# Side-chain swaps in a minibinder against a Tachysurus jacalin-type lectin domain

The target is a jacalin-type lectin domain-containing protein from Tachysurus.

Target sequence: MTSIREVGGTGGKPFNFNGIETGTLLKRIQVWEGDSQIKAVMVWLTDDRSEQFGVMAGSQREFTFEKDEIFTSLSLWPDEDGTHLGAIKFTTNVGNQFYASMKSGTLQAEVKVDVATGKCIGIQGRSGAAINSFGFIMVKMLSA

Starting binder sequence: DLEALFGYAKSLLEQGEKDKSEEVARDFERNGKEKYSERARNAFLFKMALALDEDERRRRAAQ

Co-folded model of the target and the binder:
């Protein structure tokens, strides 16, 4: 089973980019921090396919997962108005941390996301001139 | 053949045999490392994860 928690608003055009058919995982993410929202994301999967959403403006943050590196925590924040993604934070099983946030304004309440197995197979959300909503597609374990 | 295995597991879901379908996926997860590449194993398991999500949504909509 999969798990997705989208955070943000309802504007923009929907997107889904995933490695289900190819058996590939999230490898690298770049995030552009705008003044009052996240402006763009670009992701690569382990087969080196990549996609960009939003408009690449503002400050860029980047994270690359090592082989077998998985999420251990994940938080997403809506922006001040709840119309866009405001921030992303995650930690990994090897002690790495990633944080990207809008530069000004007040984030809405933190949304702590269950990372399940910690394996991310893609992203889903809505975008246009910025990232309207965003979530990681996480794999759940099958019960023993 | 992974295509056949996925087809069998998905047909079990369509017949309402969720527990049997999940057992097929668990048996594959335990035994597949010796026979299949990581990407092939992942593709099977990721497709199974999606099929189980779709089955759960169908069951809830039928209530």
């Amino acid at each position: 089973m999969t798990s997705i928690r989208e955070v943000g608003g309802t504007g923009g055009k929907p997107f889904n980019f995933n490695g289900i058919e190819t058996g590939t995982l999230l490898k690298r993410i770049q995030v552009w921090e705008g003044d009052s929202q996240i402006k763009a994301v670009m992701v690569w999967l382990t087969d080196d396919r990549s996609e960009q959403f939003g408009v690449m403006a503002g400050s860029q943050r980047e994270f690359t997962f090592e082989k077998d590196e998985i999420f251990t925590s994940l938080s997403l924040w809506p922006d001040e108005d709840g119309t866009h993604l405001g921030a992303i934070k995650f930690t990994t099983n090897v002690g790495n941390q990633f944080y990207a946030s809008m530069k000004s304004g007040t984030l809405q309440a933190e949304v702590k996301v269950d990372v399940a197995t910690g394996k991310c197979i893609g992203i889903q959300g809505r975008s246009g001139a910025a990232i309207n909503s965003f979530g990681f597609i996480m794999v759940k374990m099958l019960s023993a | 053949d992974l295509e056949a295995l996925f087809g069998y597991a998905k047909s079990l879901l369509e017949q309402g045999e969720k527990d049997k379908s999940e057992e097929v996926a668990r048996d594959f997860e335990r035994n597949g490392k010796e026979k299949y590449s990581e990407r092939a194993r992942n593709a099977f398991l990721f497709k199974m994860a999606l099929a189980l999500d779709e089955d759960e949504r169908r069951r809830r909509a039928a209530q």

All structures and binding outcomes here are computed predictions, not measurements.

## Candidate 1

With binder swaps E22->L, G32->S and L52->F, predicted association is favored over the starting design. In helix 3, F52 keeps leucine's contact with target M1 and also reaches target L142, plausibly because its ring covers more hydrophobic surface. L22 only grazes the target and position 32 stays clear, though no swap is tested alone. This candidate becomes the incumbent.

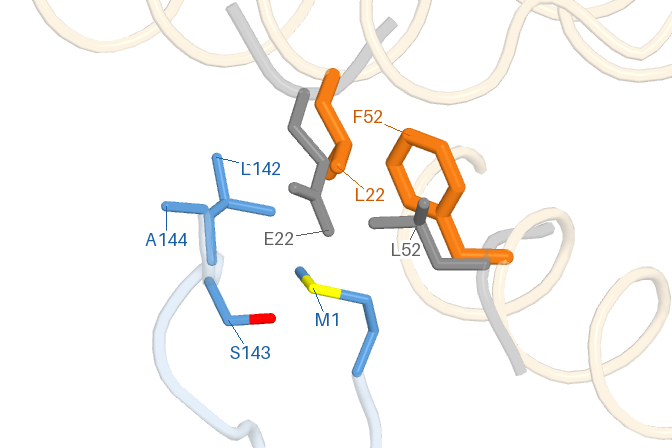
L52->F and E22->L near target M1, L142, S143 and A144, with old side chains gray, new ones orange and target residues blue. In every panel, a dashed line is a polar contact in that particular model; the text counts only contacts that most of the models share.

## Candidate 2

Together, E38->D, N42->S and F52->M are predicted to weaken binding sharply. The shorter D38 loses the salt bridge to target K67, S42 drops the hydrogen bond to the target G23 backbone, and M52 retains target M1 but not L142. Binder K47 also leaves target I20. Any of these losses could contribute.

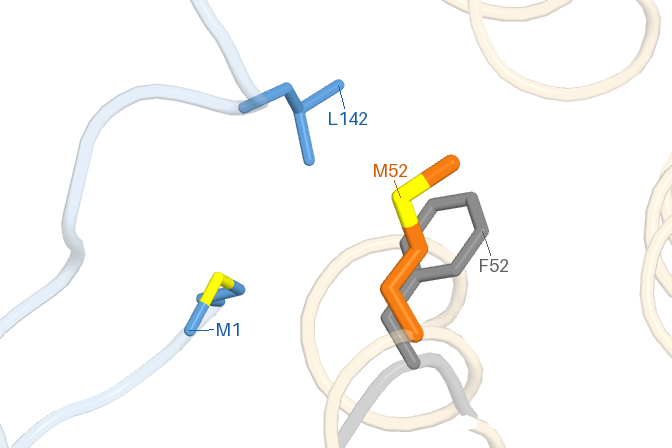
F52->M beside target M1 and L142.

## Candidate 3

The pair A49->L and F52->I is expected to impair binding. L49 extends alanine's contact with target M1 to V139 and L142, but I52 gives up L142, and binder K47 loses target I20. The costs apparently outweigh the added hydrophobic contact.

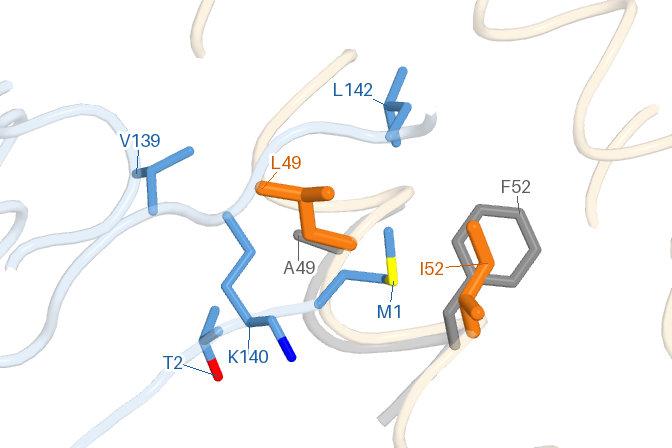
A49->L and F52->I among target M1, T2, V139, K140 and L142.

## Candidate 4

The swaps D1->S and L50->A yield what is predicted to be a better binder. Position 1 stays off the target. Where L50 only brushed target I20, A50 rests against it, suggesting that a small side chain lets the helix sit closer. Binder R39 gains contact with target G23, while binder N42 loses its hydrogen bond there, so that bond appears dispensable. Both swaps carry forward.

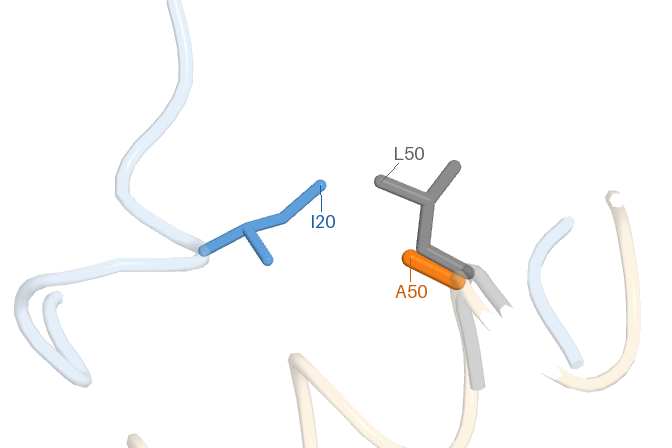
L50->A beside target I20.

## Candidate 5

Against the incumbent, F46->L with D53->E is predicted to give a far poorer binder. The complex cannot be modelled reliably, so the new contacts are unknown. F46 ordinarily covers a largely hydrophobic target patch of I20, G23, L25, I121 and V139, while D53 hydrogen-bonds to target T2. Leucine may underfill the patch, and the longer glutamate may misplace its carboxylate.

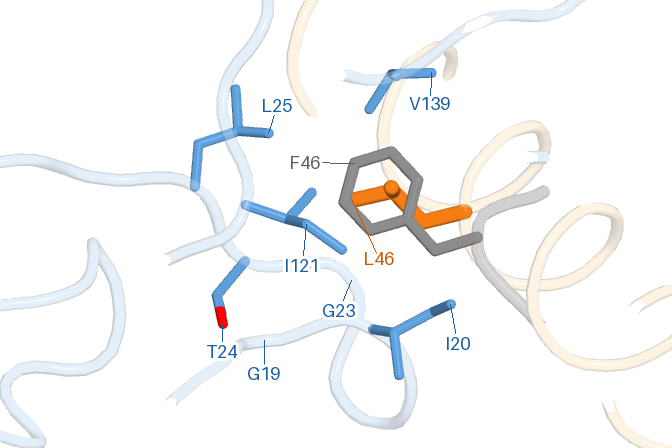
F46->L among target G19, I20, G23, T24, L25, I121 and V139.

## Candidate 6

There is reason to expect that A50->L with F52->D makes binding weaker. L50 again only skims target I20, and the G23 contacts of binder R39 and N42 revert. D52 touches target L142 as well as M1, the only residue F52 holds in this incumbent, but a carboxylate is probably a poor partner for those nonpolar side chains.

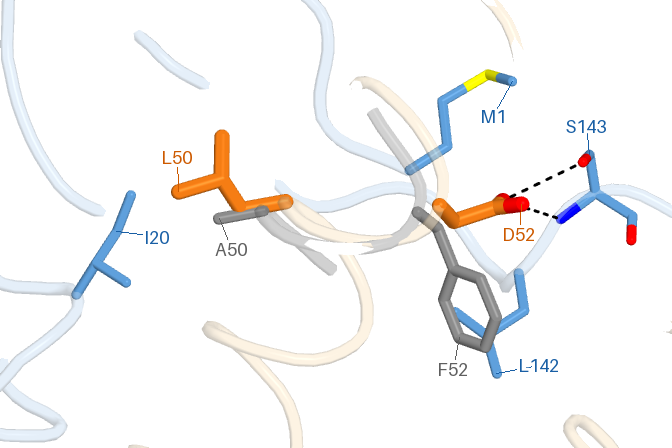
F52->D and A50->L near target M1, I20, L142 and S143.

## Candidate 7

For the binder carrying A49->V and F52->L, predicted association is strongly disfavored relative to the incumbent. V49 adds target T2 and L142 to its M1 contact, but L52 scarcely reaches M1 or L142, and binder R39 loses target G23. Losing the ring may be costly, as may placing β-branched valine in a helix.

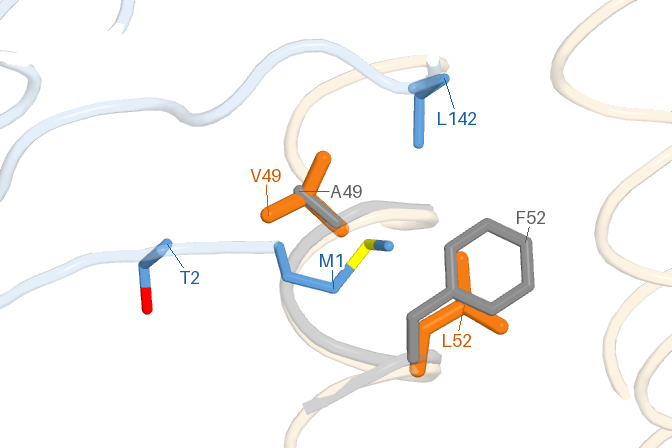
A49->V and F52->L near target M1, T2 and L142.

## Candidate 8

In the computation, N42->H with F46->L weakens binding greatly. No dependable arrangement of the complex emerges. Histidine may crowd target G23, where N42 rests, but the swap shared with candidate 5 points toward the loss of F46 from its hydrophobic patch.

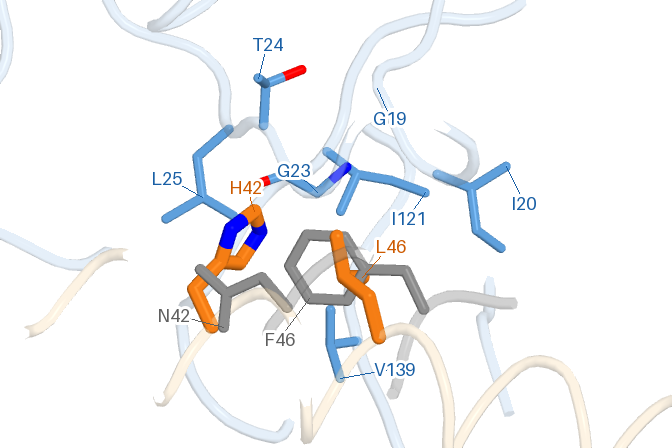
F46->L and N42->H near target G19, I20, G23, T24, L25, I121 and V139.

## Candidate 9

Combining S37->P and A49->L is expected to improve binding. L49 reaches beyond target M1 to V139 and L142, although binder R39 loses target G23. Position 37 makes no steady contact, but proline may stiffen its loop. Leucine's contacts match those in candidate 3, suggesting that F52->I was the liability there, though the backgrounds differ. This candidate becomes the incumbent.

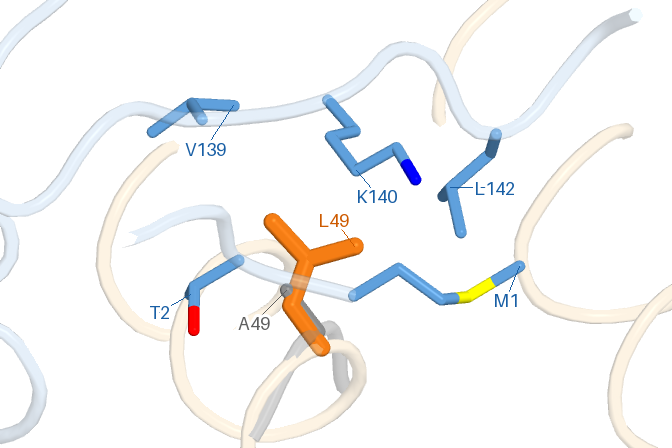
A49->L among target M1, T2, V139, K140 and L142.

## Candidate 10

The set A9->G, E17->Q and D19->E is predicted to be roughly neutral. These positions, in helix 1, the following loop and helix 2, do not engage the target before or after. The incumbent stays.

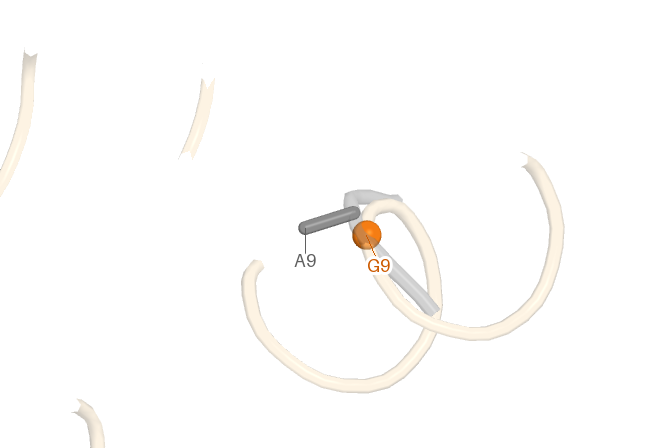
A9->G, with no target residue close enough to draw.

## Candidate 11

Relative to the incumbent, R30->K with F46->S is predicted to leave a much poorer binder. Its placement on the target is uncertain. R30 had no lasting contact and lysine preserves its charge, so the likelier cause is small, polar serine replacing the ring that covers target I20, L25, I121 and V139.

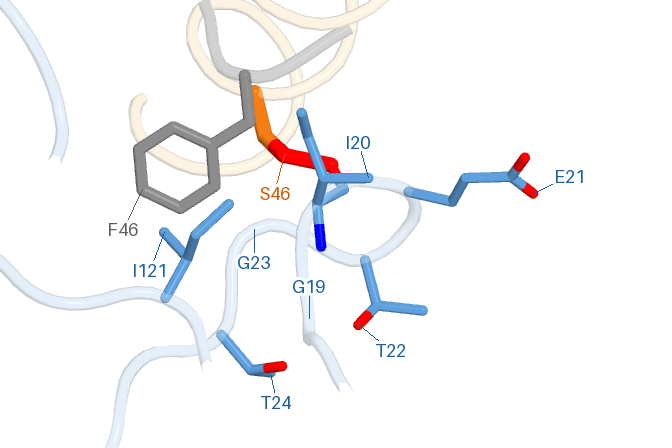
F46->S near target G19, I20, E21, T22, G23, T24 and I121.

## Candidate 12

The swaps R26->Q, A50->G and F52->M can be expected to make binding far weaker. In helix 2, R26 lies against target L142 and hydrogen-bonds to its backbone; the shorter Q26 does neither. G50 lacks the methyl group that met target I20, and M52 holds target M1 but loses L142. The blame cannot be apportioned.

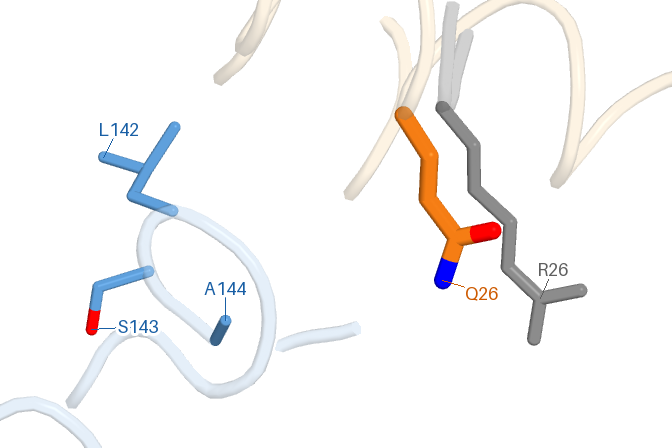
R26->Q beside target L142, S143 and A144.

## Candidate 13

With A50->S and D53->P, modelled association is heavily disfavored. S50 still meets target I20, but P53 loses target M1 and the hydrogen bonds to the side chain and backbone of T2. Proline may also distort helix 3, which would explain why binder L49 leaves target V139 and binder F52 leaves target L142.

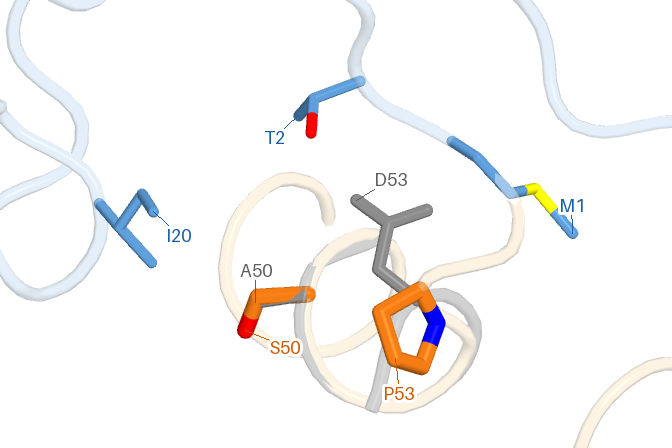
D53->P and A50->S near target M1, T2 and I20.

## Candidate 14

Jointly, A25->E, L45->I and A50->M are predicted to weaken binding substantially. E25 presses on target L142, which alanine only grazed, while I45 loses leucine's marginal contact there. Binder R26 loses both its packing and its hydrogen bond with L142, perhaps displaced by the glutamate. M50 keeps target I20, though its bulk may fit less well.

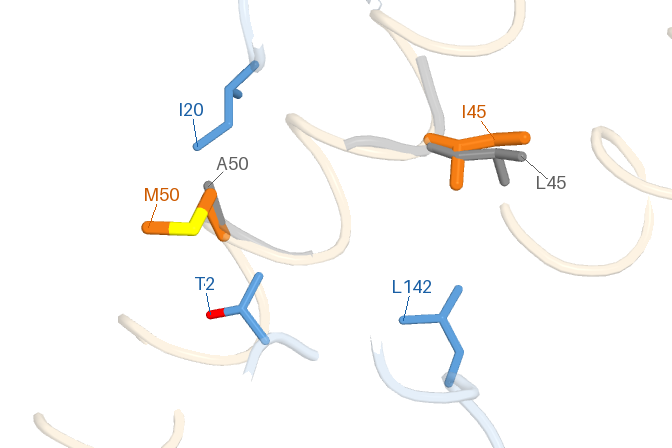
A50->M and L45->I near target T2, I20 and L142.

## Candidate 15

The pair G7->R and D19->E is expected to make little difference to binding. Neither position contacts the target steadily in either form, so the added positive charge apparently finds no partner. The incumbent is retained.

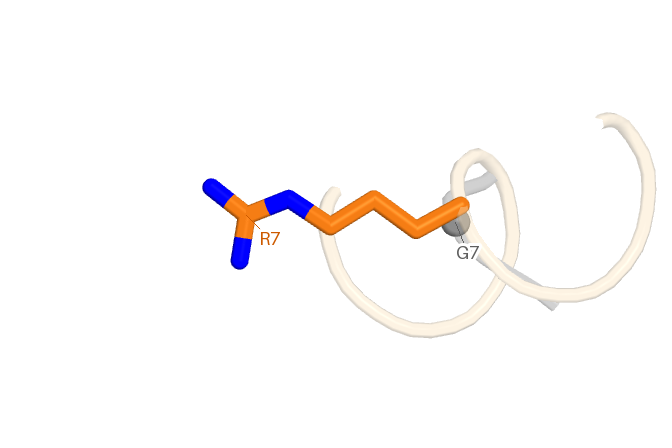
G7->R, with no target residue within drawing range.

## Candidate 16

The swaps R30->Q, R39->L and L49->T give a binder predicted to be far worse. The model cannot place it with confidence. Position 30 had no steady contact, but R39 lay along target T24 and D47 and hydrogen-bonded to the T46 backbone, which a leucine side chain cannot do. Threonine also offers less nonpolar surface to target M1, V139 and L142.

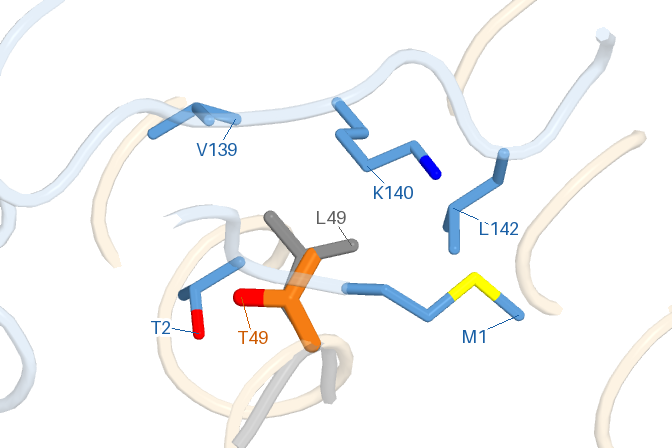
L49->T among target M1, T2, V139, K140 and L142.

## Candidate 17

Compared with the incumbent, L49->K with D53->E is predicted to produce a much weaker binder. Again no reliable complex forms. Lysine would bring charge into the hydrophobic site at target M1, V139 and L142, and glutamate may disturb the hydrogen bonds to target T2. As in candidate 5, the effect of D53->E cannot be separated.

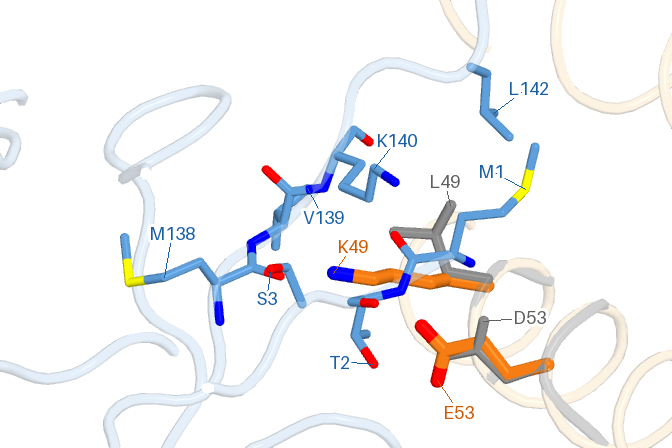
L49->K and D53->E, overlaid on the incumbent's pose, near target M1, T2, S3, M138, V139, K140 and L142.

## Candidate 18

There is reason to expect that A9->G with D19->E leaves binding about the same. Both positions remain away from the interface, as in candidate 10, and neither swap is kept.

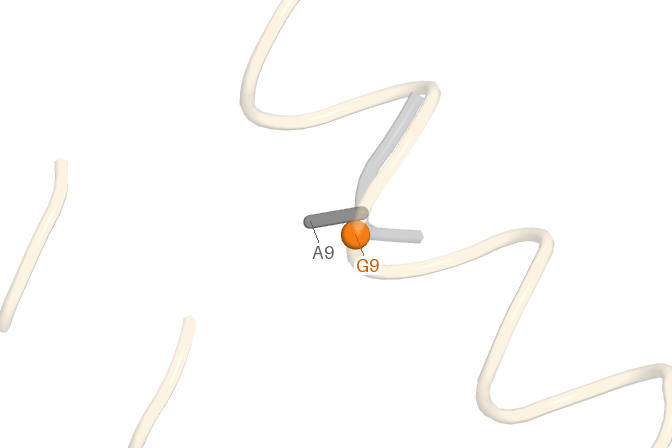
A9->G, shown without target residues because none is nearby.

## Best design and what the predictions favor

Candidate 9 is the best design, carrying D1->S, E22->L, G32->S, S37->P, A49->L, A50 in place of leucine, and L52->F. It is predicted to bind far better than the start, with a confidently modelled interface.

Final binder sequence: SLEALFGYAKSLLEQGEKDKSLEVARDFERNSKEKYPERARNAFLFKMLAAFDEDERRRRAAQ

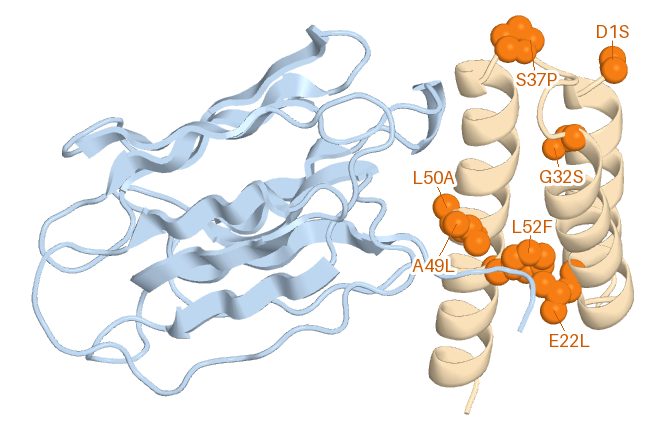
The final complex, with the target pale blue, the binder pale orange and side chains that differ from the start as orange spheres.

The predictions favor a hydrophobic face on binder helix 3: aromatic F46 over target I20, G23, L25, I121 and V139, leucine at 49 against target M1, V139 and L142, small alanine at 50 against target I20, and aromatic F52 over target M1 and L142.

Around that face, they favor polar side chains of the right reach: D53 bonding to target T2, E38 pairing with target K67, and R39 and R26 bonding to the target backbone at T46 and L142, respectively.

Because swaps come in groups, individual preferences remain inferences. The predictions argue against replacing either ring, placing polar or charged residues at 49, straying from alanine at 50, introducing proline at 53, or disrupting those polar anchors. The swaps tried at noncontacting positions 7, 9, 17 and 19 appear to matter little.